Scientist: The target is a receptor L-domain-containing protein from Ancylostoma ceylanicum: MSCMLLTRTTTNTTIECAMPPHLDSNVDFGDCTHLYGPLLVRSDVSHVKLSGKTSEYIYTGCIRINNTKLVDLSFLEKFRDFTAMPNCQQYIAGNEELCVEDPSELREWFPGINIYDNMEPCGDHQCYGGAVTESYLEETAECTTRVGDLIITQWHGKPPNINILYKTKEIHGRLIIYHNQGLGDFDYFKNVEKIGKPSIRGGFAPLT

The starting nanobody, numbered sequentially, is: EVQLVESGGGLVQAGGSLRLSCVASGITVEESALAWYRQPPGNERDWVATIVLGVIAYADSVKGRFTVSRDNAKNTLYLQMNSLEPEDTATYYCWDMQQDIWGQGTLVTVSS

Backbone model:
Amino acid sequence: MSCMLLTRTTTNTTIECAMPPHLDSNVDFGDCTHLYGPLLVRSDVSHVKLSGKTSEYIYTGCIRINNTKLVDLSFLEKFRDFTAMPNCQQYIAGNEELCVEDPSELREWFPGINIYDNMEPCGDHQCYGGAVTESYLEETAECTTRVGDLIITQWHGKPPNINILYKTKEIHGRLIIYHNQGLGDFDYFKNVEKIGKPSIRGGFAPLT
Amino acid sequence: EVQLVESGGGLVQAGGSLRLSCVASGITVEESALAWYRQPPGNERDWVATIVLGVIAYADSVKGRFTVSRDNAKNTLYLQMNSLEPEDTATYYCWDMQQDIWGQGTLVTVSS
Repeated sequence: MSCMLLTRTTTNTTIECAMPPHLDSNVDFGDCTHLYGPLLVRSDVSHVKLSGKTSEYIYTGCIRINNTKLVDLSFLEKFRDFTAMPNCQQYIAGNEELCVEDPSELREWFPGINIYDNMEPCGDHQCYGGAVTESYLEETAECTTRVGDLIITQWHGKPPNINILYKTKEIHGRLIIYHNQGLGDFDYFKNVEKIGKPSIRGGFAPLT
Repeated sequence: EVQLVESGGGLVQAGGSLRLSCVASGITVEESALAWYRQPPGNERDWVATIVLGVIAYADSVKGRFTVSRDNAKNTLYLQMNSLEPEDTATYYCWDMQQDIWGQGTLVTVSS
């Protein structure tokens, strides 16, 4: 089961809702099945978490994401059933913390979307691992690969800049979590594609 | 050039009603994503309502009291405000979400 979001209603009831003026970090669409309007994100948001009964929305609108603190776009997959509004000009631009590695999927979902002036290049940005603190995250904010062990310990609640971890695609070492308080909902490594030490042949072997 | 001009603000007693207008030029209100915002004195702008292609959403604080409508022939968006309360006192703005254009605002004062 992918998450606590359950199946759509048994009656297949259509519930039409207008998009909020801007998406915040936590957005609850309740029972909505159809969403209408431009998708904008508030400029200080680093990650959007969607909740509600619907796993994918039927979306009529425009993607207009600019000048935000977003570090990933995974929430957009819920809007891939897309119809453009009249006069829809779409862009994901000026998001200094956002690396769009492969825009082809976004262009397929949102035809005509312009993607520019984000974090470029989306190359491999390597940093050392270590203990994950607010200062460590600040110093490693551009990194997609973390070399060495990544250690989460002695937290009393999450660092305010924790969303930087969503940029992590690879951990060349162990992820070690112990002696923490206030972890709560912890999905910051959901974008990690590889973990462990790289092999000589360019693959990865699990660390245990 | 897109322009939005709000009107209809004024002084009203608590429990009263007022209708605001937003006259648009350079866009077609029927095809647009438009919103009403309000800015209470000394505070940030708060979302009031949105209309997109006939689909309307309201902020919880105004549901049941405020109604959005439009007159496509006059290219005008309306906000009907009923059961007004002193906390509804604000400058009300019309916003074109697609063009990122705001009107000048119209002041609504609700006296107790």

Colleague: The structures and outcomes here are a model's predictions, plausible but unverified by measurement.

Scientist: In the nanobody's CDR1, Ser32 only grazes target Met85. Judge the S32V variant: does predicted binding drop?

Colleague: Yes, it drops, and no reliable pose emerges. So faint a contact doesn't explain the loss. The parent sequence stays.

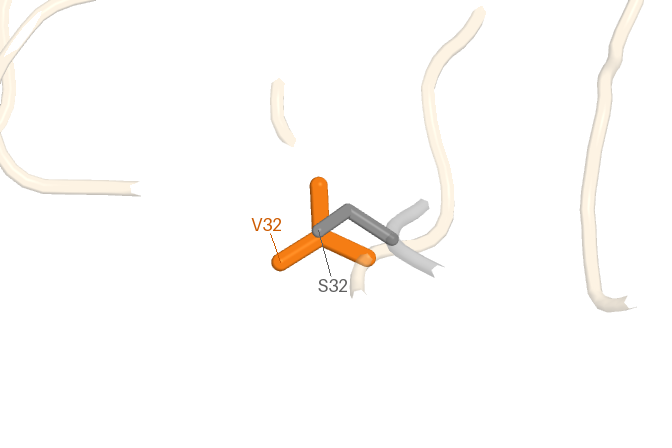
S32V, with no target residue near enough to draw; close-ups show old side chains gray, new ones orange and target residues blue. These views use one predicted model apiece and draw its polar contacts as dashes; the text counts only contacts that most of the models share.

Scientist: In CDR2, Val52 touches target Tyr36, Gly37 and Met85, while Val55 touches target Glu16, Cys17, Ala18 and Tyr36. Could you estimate whether V52L with V55P strengthens, weakens or preserves binding?

Colleague: Weakens it greatly, by this estimate, so neither is kept. The model cannot place the variant confidently. Leucine's length or proline's rigid backbone might spoil the fit, but this trial can't separate them.

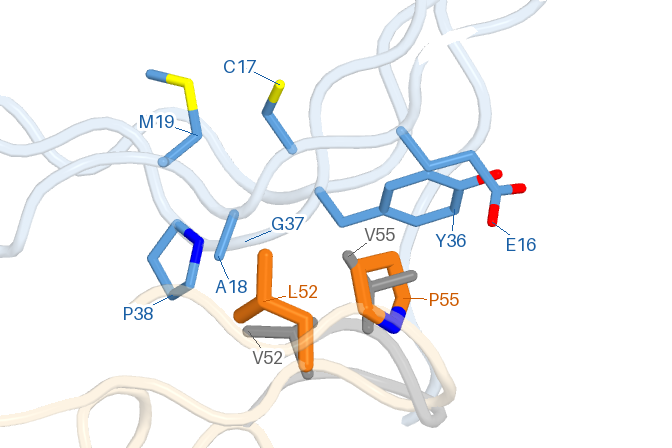
V52L and V55P, laid onto the parent's pose, near target Glu16 to Met19 and Tyr36 to Pro38.

Scientist: Met97 in CDR3 lies against target Pro21 and Pro38. What is the expected outcome of M97F?

Colleague: Probably improved binding, and it enters the parent sequence. Phe97 rests on target Pro38, and its backbone hydrogen-bonds to target Arg64, though binder Gln98 leaves target Met85. Aromatic rings stack well on proline, which may explain the gain.

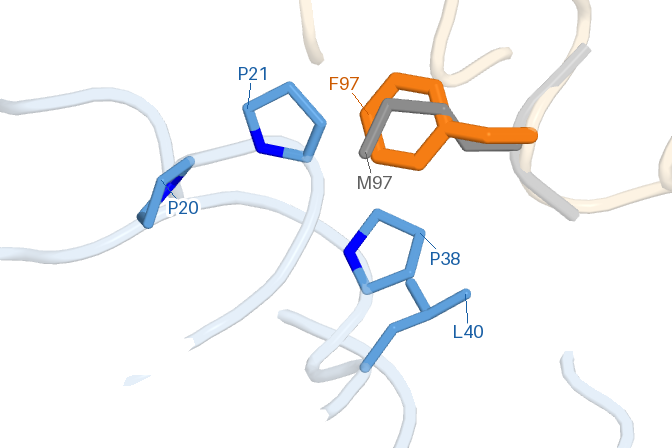
M97F with target Pro20, Pro21, Pro38 and Leu40.

Scientist: Leu53 in CDR2 only brushes target Tyr36, Thr60 and Met85. Judge L53F: does predicted binding drop?

Colleague: No, it climbs, so the swap is carried forward. Phe53 settles against target Thr60 and Met85, its broad ring probably filling space that leucine leaves open. Binder Phe97 adds target Leu40, Cys62 and Arg64, while binder Glu31 and Tyr37 lose their proline contacts.

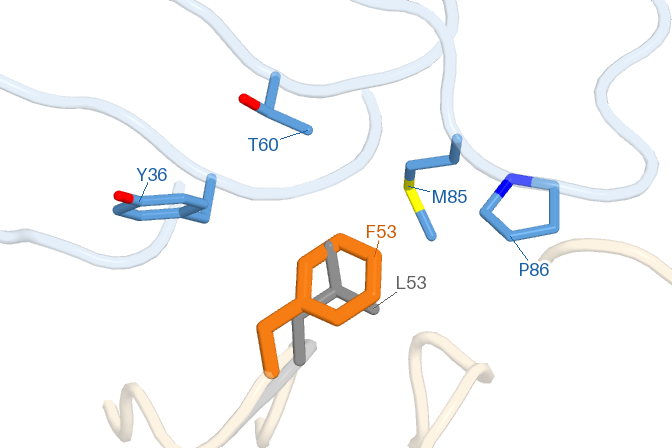
L53F with target Tyr36, Thr60, Met85 and Pro86.

Scientist: Ala33 in CDR1 touches target Met85. By your estimate, does A33F strengthen, weaken or preserve binding?

Colleague: Weakens it, by this estimate, so alanine stays. Phe33 reaches target Gly37, Pro38, Gly61, Cys62 and Met85, but more contact needn't mean a better fit. The ring may crowd a spot suited to something small.

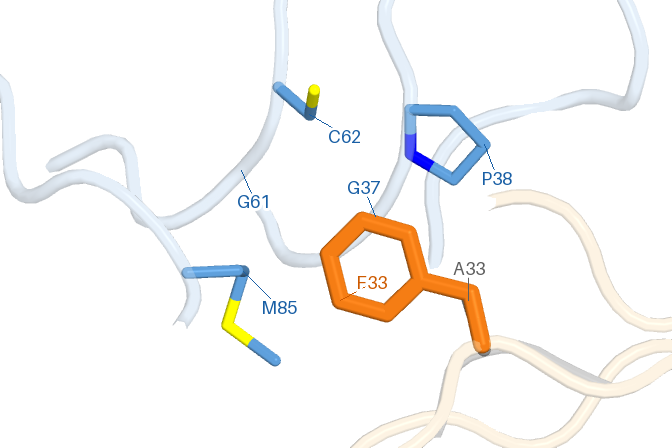
A33F with target Gly37, Pro38, Gly61, Cys62 and Met85.

Scientist: Again Ala33 meets target Met85, and Val55 covers target Glu16 to Ala18 and Tyr36. What is the expected outcome of A33S with V55L?

Colleague: Probably much diminished binding, with no trustworthy pose. Serine puts a hydroxyl by a nonpolar surface and leucine extends farther than valine. Either could be responsible, and both are discarded.

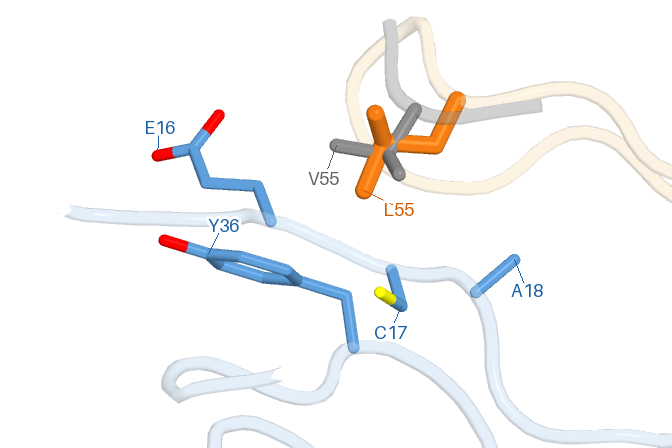
V55L with target Glu16, Cys17, Ala18 and Tyr36.

Scientist: Take Val55 alone, on that same target patch. Judge V55M: does predicted binding drop?

Colleague: Yes, sharply, and the pose is uncertain, so valine remains. Methionine is also hydrophobic, which suggests that shape matters: short, branched valine may fit against the target strand where a long, flexible chain cannot.

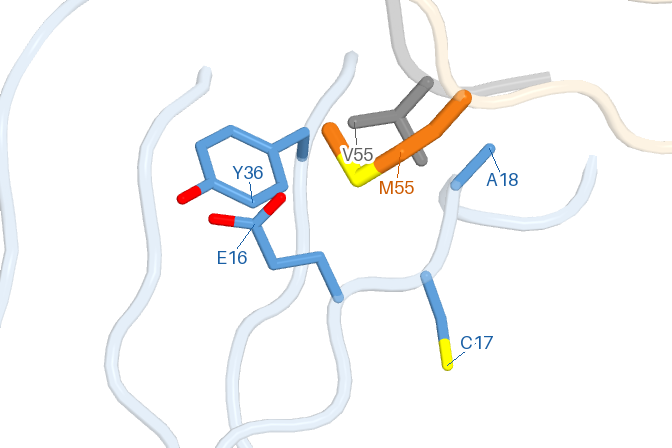
V55M with target Glu16, Cys17, Ala18 and Tyr36.

Scientist: Gly54 in CDR2 has no consistent target contact, and the backbone of Gln98 in CDR3 hydrogen-bonds to target Arg64. What is your estimate for G54N with Q98L: stronger, weaker or preserved binding?

Colleague: Much stronger, by this estimate, and both join the parent sequence. Leu98 keeps the hydrogen bond and nestles against target Pro38, Cys62 and Arg64, the last two taken over from binder Phe97. Binder Glu31 and Phe53 gain target Pro86, and binder Tyr37 regains target Pro21. Burying leucine plausibly helps, but Asn54, though still without steady contact, could influence its loop, so neither swap gets sole credit.

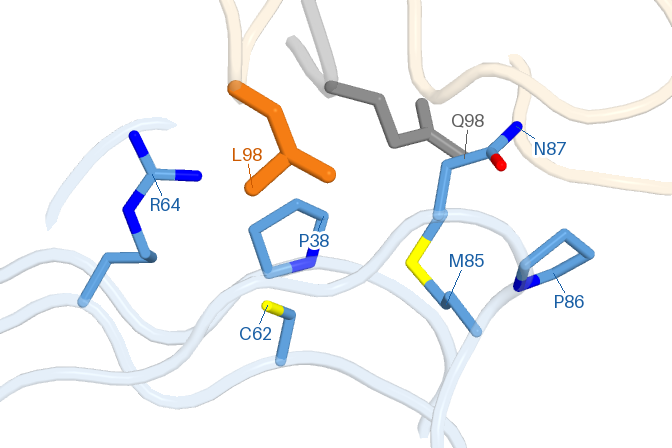
Q98L with target Pro38, Cys62, Arg64 and Met85 to Asn87.

Scientist: Val55 still sits on target Glu16 to Ala18 and Tyr36. What is the expected outcome of V55P by itself?

Colleague: Probably much diminished binding, so it is set aside. Pro55 touches the same residues, but binder Tyr37, Phe53 and Trp95 lose target Pro21, Pro86 and His22, respectively, as other contacts shift toward target Met85. Proline may bend CDR2 and tilt the nanobody.

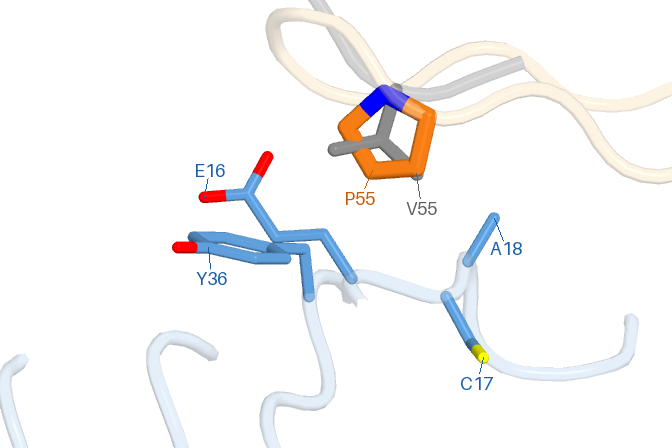
V55P with target Glu16, Cys17, Ala18 and Tyr36.

Scientist: Glu31 in CDR1 leans on target Pro86, and Ala57 in CDR2 skims target Ala18. Judge E31W with A57W: does predicted binding drop?

Colleague: Yes, steeply, and no convincing pose forms. One or both tryptophans may be too bulky, and neither is retained.

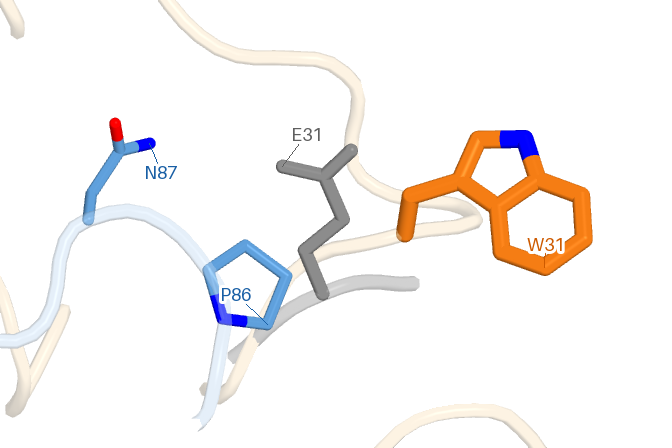
E31W with target Pro86 and Asn87.

Scientist: Leu98 contacts target Pro38, Cys62 and Arg64, with a backbone hydrogen bond to the arginine. Would you estimate that L98Y strengthens, weakens or preserves binding?

Colleague: Weakens it greatly, by this estimate, so leucine stays. The hydrogen bond survives, but Tyr98 lies against target Met85, Asn87 and Cys88 instead, and binder Phe53 loses target Met85. The ring seems too large for leucine's niche.

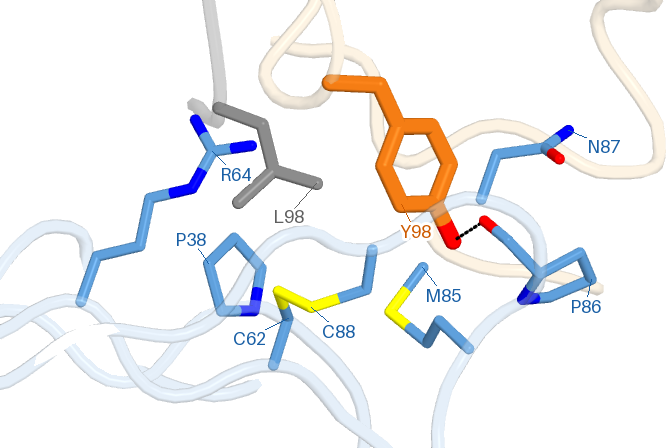
L98Y with target Pro38, Cys62, Arg64 and Met85 to Cys88.

Scientist: Ser32 hardly reaches target Met85, while Phe97 rests on target Pro21 and Pro38. What is the expected outcome of S32Y with F97H?

Colleague: Probably much diminished binding, and the parent sequence stands. Tyr32 hydrogen-bonds to target Asn87. His97 hydrogen-bonds to target Pro21's backbone and touches both prolines and target Leu40, which binder Trp95 loses. The new bonds may not repay stripping water from polar groups, though either swap could cause the loss.

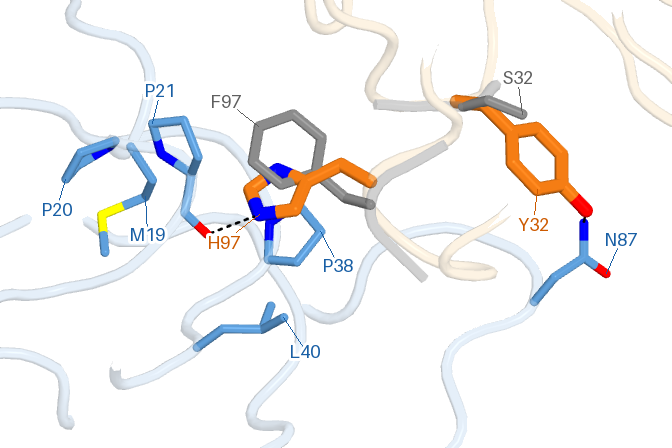
S32Y and F97H with target Met19 to Pro21, Pro38, Leu40 and Asn87.

Scientist: Phe53 spans target Tyr36, Thr60, Met85 and Pro86. Judge F53I: does predicted binding drop?

Colleague: Yes, heavily, so phenylalanine is kept. Ile53 just grazes target Tyr36 and Thr60, and binder Trp95 loses target His22. Like leucine, isoleucine apparently lacks the reach to cover this patch.

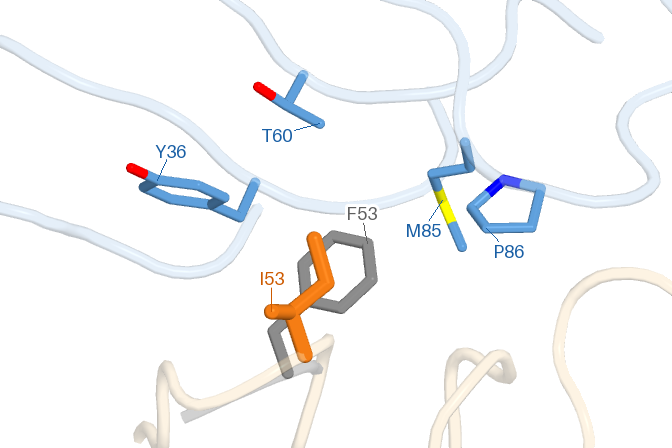
F53I with target Tyr36, Thr60, Met85 and Pro86.

Scientist: Val52 lies against target Tyr36 and Gly37. Your best estimate: does V52W strengthen, weaken or preserve binding?

Colleague: Weakens it severely, by this estimate, leaving no dependable pose, so valine stays. Sitting against a glycine means approaching the target backbone closely, which probably leaves no room for tryptophan.

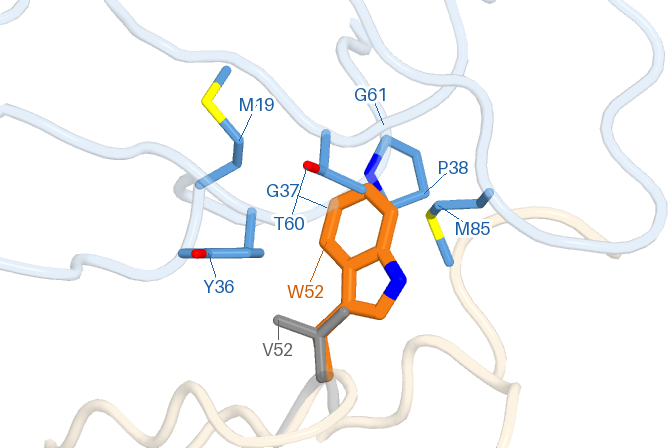
V52W, laid onto the parent's pose, near target Tyr36 to Pro38, Thr60, Gly61 and Met85.

Scientist: With Val52 still on target Tyr36 and Gly37, what is the expected outcome of V52Y?

Colleague: Probably much diminished binding, again without a settled pose, and it isn't kept. Even a single ring seems too much here.

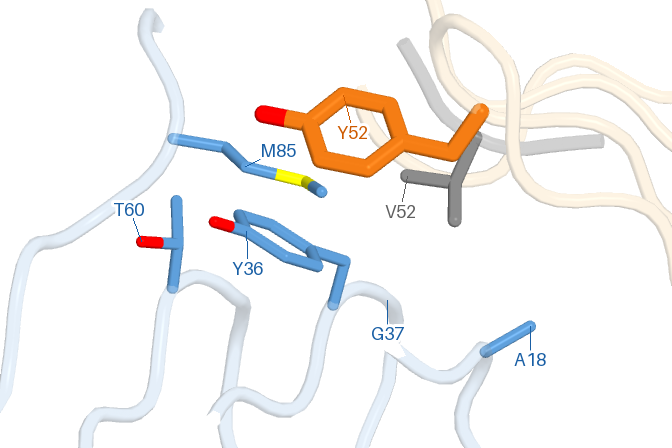
V52Y with target Ala18, Tyr36, Gly37, Thr60 and Met85.

Scientist: Which design is best overall?

Colleague: The one carrying L53F, G54N, M97F and Q98L. It is predicted to bind far better than the start, with a confidently modelled interface: EVQLVESGGGLVQAGGSLRLSCVASGITVEESALAWYRQPPGNERDWVATIVFNVIAYADSVKGRFTVSRDNAKNTLYLQMNSLEPEDTATYYCWDFLQDIWGQGTLVTVSS

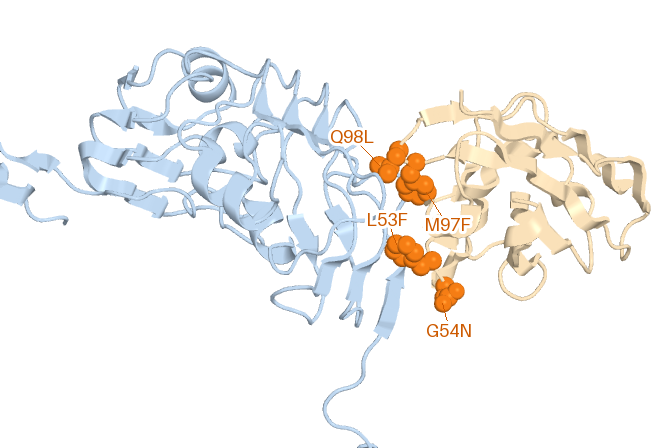
The final complex, target pale blue and binder pale orange, with side chains that differ from the start as orange spheres.

Scientist: So what does this target want from a binder?

Colleague: The predictions favor nonpolar side chains of well-matched size. In CDR2, that means compact valines at 52, against target Tyr36 and Gly37, and at 55, against target Glu16 to Ala18, with phenylalanine at 53 covering target Thr60, Met85 and Pro86. In CDR3, they favor Phe97 on target Pro21 and Pro38, and Leu98, tested together with binder Asn54, beside target Cys62 and Arg64. Binder Tyr37, Trp47 and Trp95, never varied, surround target Pro21.

They disfavor aromatic rings at binder positions 33, 52 and 98, methionine or proline at 55, smaller aliphatic chains at 53, and valine at 32. Extra contacts or hydrogen bonds alone don't ensure better predicted binding.